# Mutating an antibody Fv against a MarR-type protein

The target is an HTH marR-type domain-containing protein from Alteromonadaceae.

Target sequence: MADSTDTFSKIAVLQKLLLSSKIANKRMDEVFSEIDLKKSSFEVLAALLNAAPEYALTPNKLMELTHITSGSMTTRIDKLSKKGWVERISNSSDKRSIKVALTDSGRSVIESAVAKHEEAVDKLLGNLTDKEQQRLLKLLCKLTD

Starting heavy (HC) and light (LC) variable domains, each numbered sequentially: VH: EVQLVESGGGLVQPGKSLKLSCEASGFIVEYSSMHWVRQAPGRGLESVAYISYLGVLKKYADAVKGRFTVSRDNAKNLLFLQMNILKSEDTAMYYCARNDYRRSYWGQGTMVTVSS VL: DIQMTQSPSSLPASLGDRVTINCQASQDIGDELNWYQQKPGKAPKLLIYYATNLADGVPSRFSGSGSGRDSSFTISSLESEDIGSYYCQQRYDGFLTFGPGTKLEIK

All structures and outcomes here are computed predictions, judged at the interface, and none is measured.

## HC F27E + S52E

What do two new glutamates do? The variant ranks worse than its parent, the starting design, and cannot be placed reliably on the target. HC F27 only grazes target D130 and Q134, as HC S52 does target V114 and E118. Each glutamate would sit near a target acid, so repulsion is plausible.

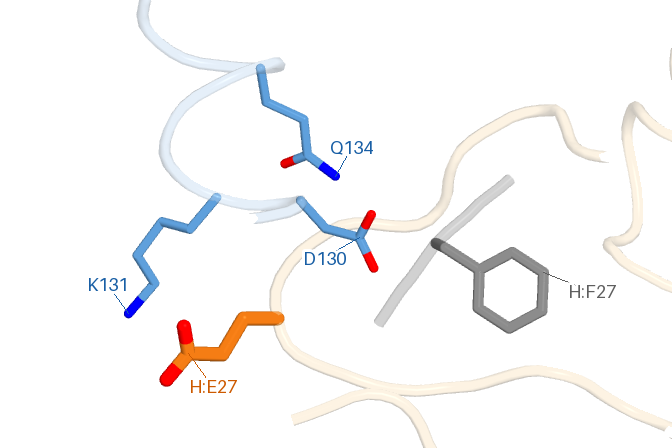
HC F27E laid onto the parent's pose near target D130, K131 and Q134, with the old side chain gray, the new one orange and target residues blue. These views use one predicted model apiece and draw its polar contacts as dashes; only those that persist from model to model count as bonds in the text.

## HC V56Y + Y101H

How do these aromatic replacements fare? They are computed to be unfavorable, and the pose becomes uncertain. In the parent, HC V56 rests against target L49, N50 and V114, and HC Y101 against target D122 and K123. Either fit could be disturbed.

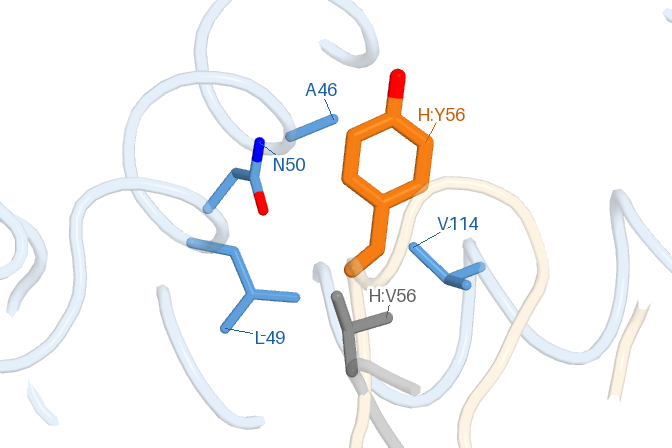
HC V56Y with target A46, L49, N50 and V114.

## HC F27W + R98E

What follows from a larger ring and a charge reversal? The pair is inferior by the score, with no dependable pose. HC F27 has little contact to lose, but HC R98 forms a salt bridge with target D130. Glutamate there would probably turn attraction into repulsion.

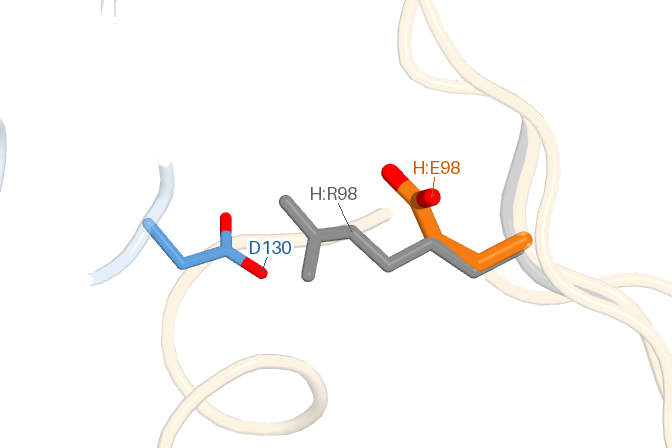
HC R98E laid onto the parent's pose beside target D130.

## HC Y101F

What happens when just a hydroxyl goes? The design ranks worse, and its placement is unreliable. HC Y101 lies against target D122 and K123, which phenylalanine could in principle do too. The hydroxyl seems to matter, though the contacts do not show why.

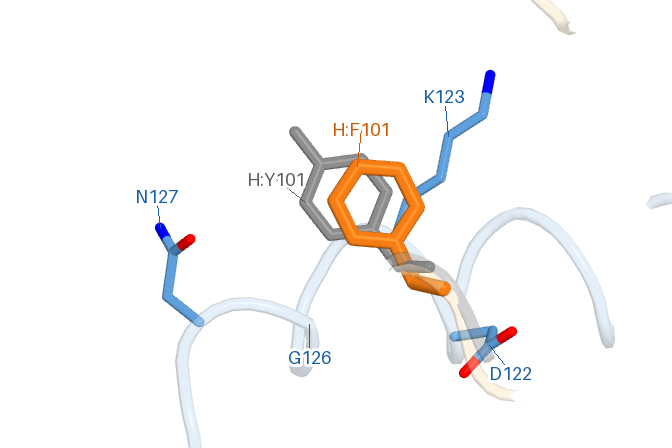
HC Y101F with target D122, K123, G126 and N127.

## HC S52W + Y53R

How do neighboring mutations in CDR-H2 perform? The modelled interaction gets weaker, and no clear pose emerges. HC Y53 hydrogen-bonds to target H117, lies against target E118 and makes a backbone hydrogen bond with it. Arginine may lose that fit, or tryptophan may crowd the space at HC 52.

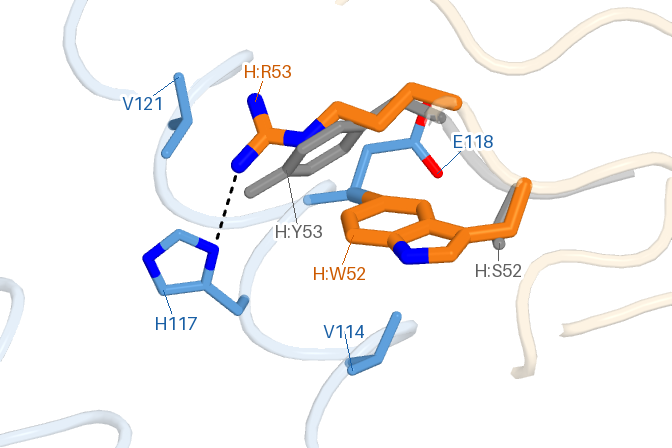
HC Y53R and S52W with target V114, H117, E118 and V121.

## HC Y50H + Y101Q

What comes of replacing two tyrosines? The result is computed to be unfavorable, with the binder's position in doubt. The shorter histidine may not reach target E118, the hydrogen-bond partner of HC Y50. Glutamine also removes the HC Y101 ring from target D122 and K123.

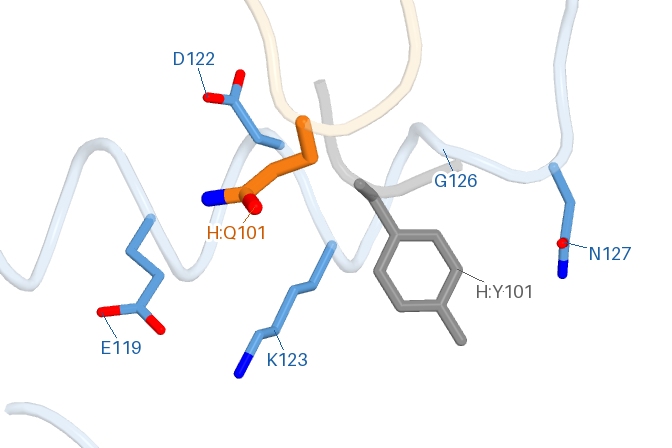
HC Y101Q with target E119, D122, K123, G126 and N127.

## HC S33M + R103Y

What do methionine and tyrosine bring here? This variant ranks worse and lacks a trustworthy pose. HC S33 hydrogen-bonds to target E118, and HC R103 to the backbone of target G126 and L128. Methionine may be too bulky, and tyrosine cannot match arginine's spread of hydrogen-bond donors.

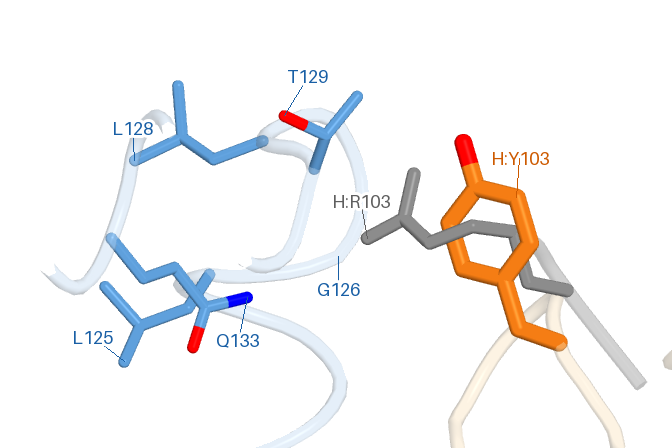
HC R103Y with target L125, G126, L128, T129 and Q133.

## HC Y105R + LC R91N

What if one chain gains an arginine and the other loses one? The trial is inferior by the score, and the pose is unresolved. HC Y105 only brushes target D130, whereas LC R91 forms a salt bridge with target D122. Losing that bridge is a plausible cost.

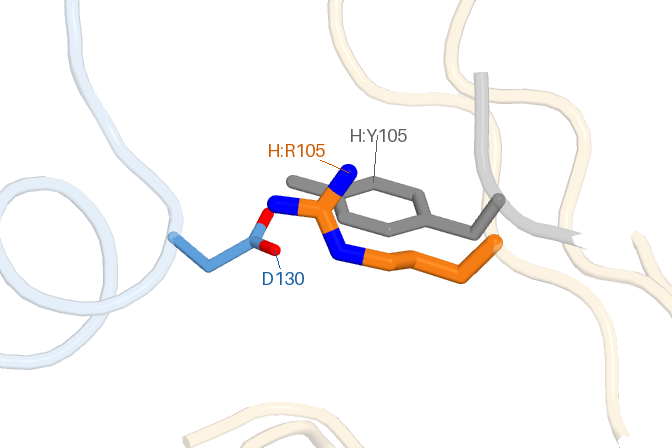
HC Y105R beside target D130.

## LC E32R + D93N

What does replacing two light-chain acids do? The modelled interaction gets stronger, and this design becomes the parent. LC E32 sits close to the like-charged target E119. Arginine instead lies against it and forms a salt bridge, despite the nearby positive target K123.

LC 93 remains marginal, while HC F27 and I28 gain contact with target D130 and Q134, respectively. The charge reversal is the likelier cause, though it is not tested alone.

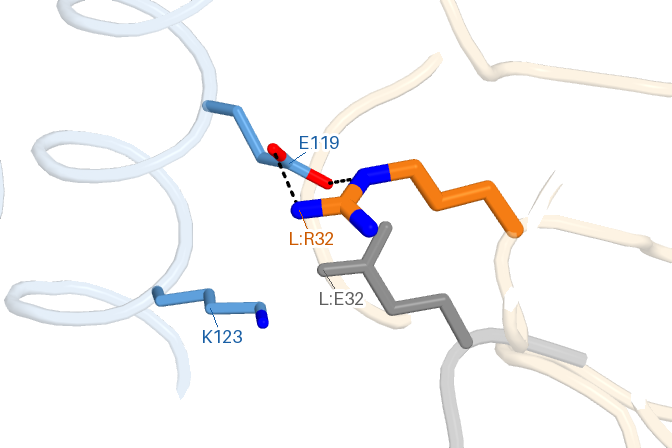
LC E32R with target E119 and K123.

## HC S33G

What happens with no side chain at this position? The design ranks better, so the glycine is carried forward. It gives up serine's hydrogen bonding to target E118, but HC Y50 now rests against that glutamate. HC L57 also meets target V114, and HC K59 forms a salt bridge with target E111. The freed space may let neighboring residues settle more closely.

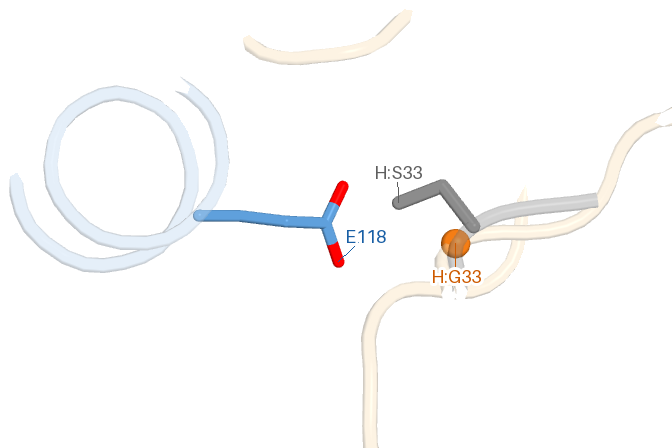
HC S33G beside target E118.

## HC R103E + Y105W

How does CDR-H3 respond to an acid and a larger ring? The modelled interaction gets weaker. HC E103 touches target T129 and hydrogen-bonds to the backbone of target D130, but arginine's bonds to the backbone of target G126 and L128 disappear. In this parent, HC Y105 hydrogen-bonds to D130, while tryptophan merely leans on it. Either loss could be responsible.

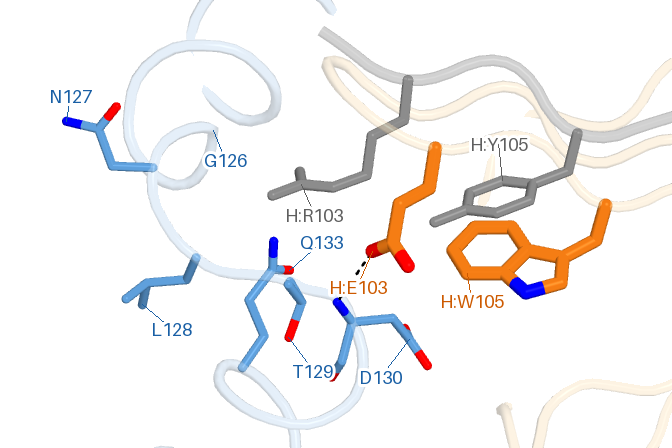
HC R103E and Y105W with target G126, N127, L128, T129, D130 and Q133.

## HC V56I + LC T52N

What do these two modest swaps do? They are superior by the score, and both enter the parent. HC V56 now contacts just target L49, whereas isoleucine also reaches target V114. LC 52 has no persistent target contact before or after, so better hydrophobic filling is the likely, though unisolated, explanation.

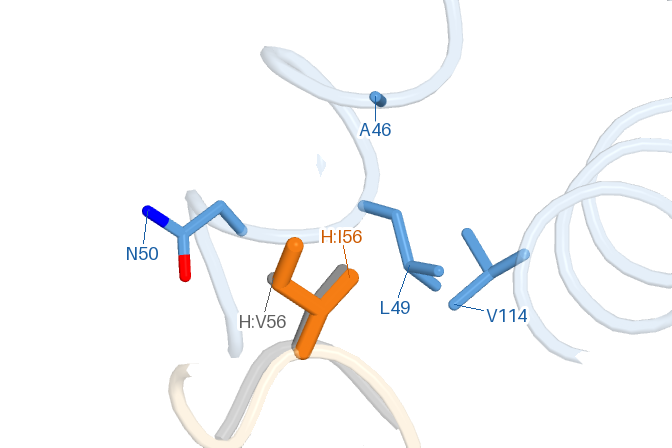
HC V56I with target A46, L49, N50 and V114.

## HC G26H + R102N

How do histidine and asparagine compare with the parent's residues? They rank worse. HC H26 adds a backbone hydrogen bond with target Q134. HC N102 bonds to the backbone of target G126 but loses arginine's hydrogen bond to target N127. HC F27 and I28 also lose contact with target D130, Q133 and Q134, which may outweigh the gains.

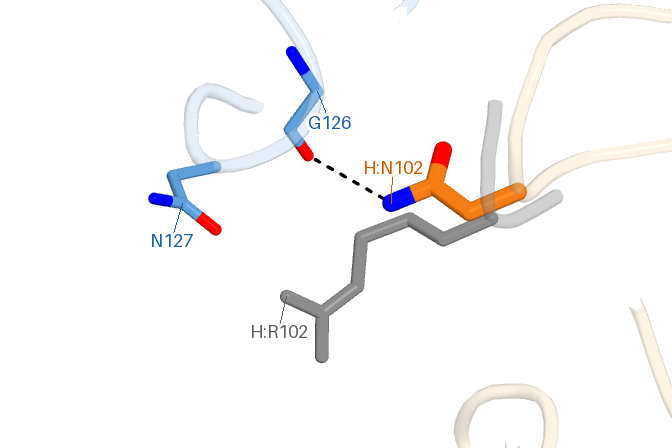
HC R102N with target G126 and N127.

## HC G33A + R98P

What is the effect of alanine and proline together? The variant ranks far worse. HC A33 touches target E118 but lacks the backbone hydrogen bond that glycine makes in this parent. HC P98 loses the salt bridge to target D130 and may distort CDR-H3. HC I28 also comes away from target Q133, Q134 and L137. The two mutations' contributions cannot be separated.

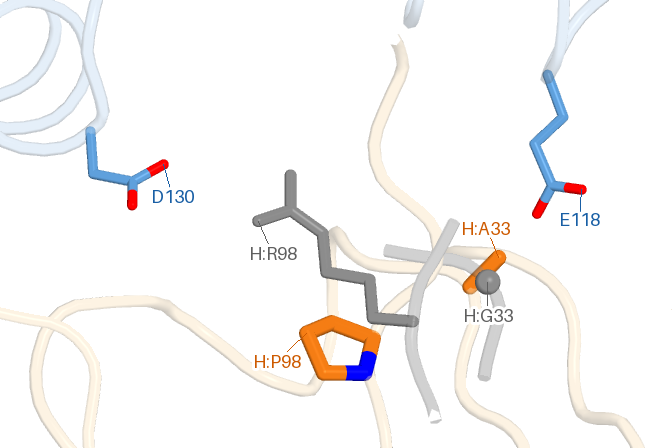
HC G33A and R98P with target E118 and D130.

## The resulting design and what the target wants

The best design carries HC S33G + V56I and LC E32R + T52N + D93N. It ranks far better than the start, and its predicted interface is moderately confident.

Final sequences: VH: EVQLVESGGGLVQPGKSLKLSCEASGFIVEYSGMHWVRQAPGRGLESVAYISYLGILKKYADAVKGRFTVSRDNAKNLLFLQMNILKSEDTAMYYCARNDYRRSYWGQGTMVTVSS VL: DIQMTQSPSSLPASLGDRVTINCQASQDIGDRLNWYQQKPGKAPKLLIYYANNLADGVPSRFSGSGSGRDSSFTISSLESEDIGSYYCQQRYNGFLTFGPGTKLEIK

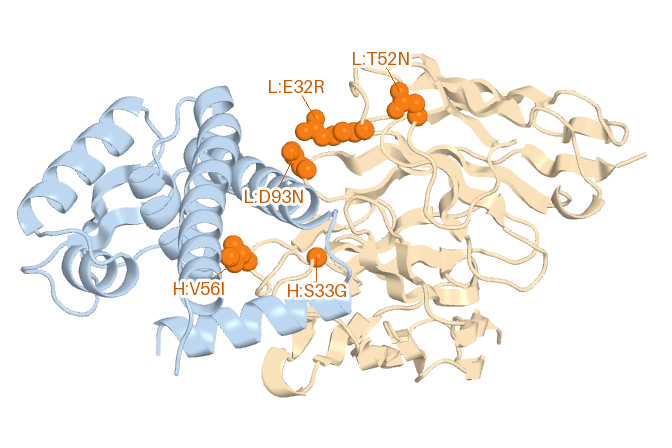
The final complex, with the target pale blue, the binder pale orange and the side chains that differ from the start as orange spheres.

The predictions favor positive side chains opposite the target's acids: LC R32 at E119 and HC R98 at D130. Around target E118 they favor glycine at HC 33, with tyrosines at HC 50 and 53 for hydrogen bonding and close contact. Aliphatic HC I56 and L57 suit the target patch around L49 and V114, and HC I28 covers target Q133, Q134 and L137.

In CDR-H3, they favor keeping HC Y101 against target D122 and K123, HC R102 and R103 along the target's G126–L128 turn, and HC Y105 at target D130. They disfavor phenylalanine at HC 101. Less certainly, because these mutations come in pairs, they disfavor new acids facing this acidic surface, bulky residues at HC 33, 52 or 56, and the loss of interface arginines, including LC R91.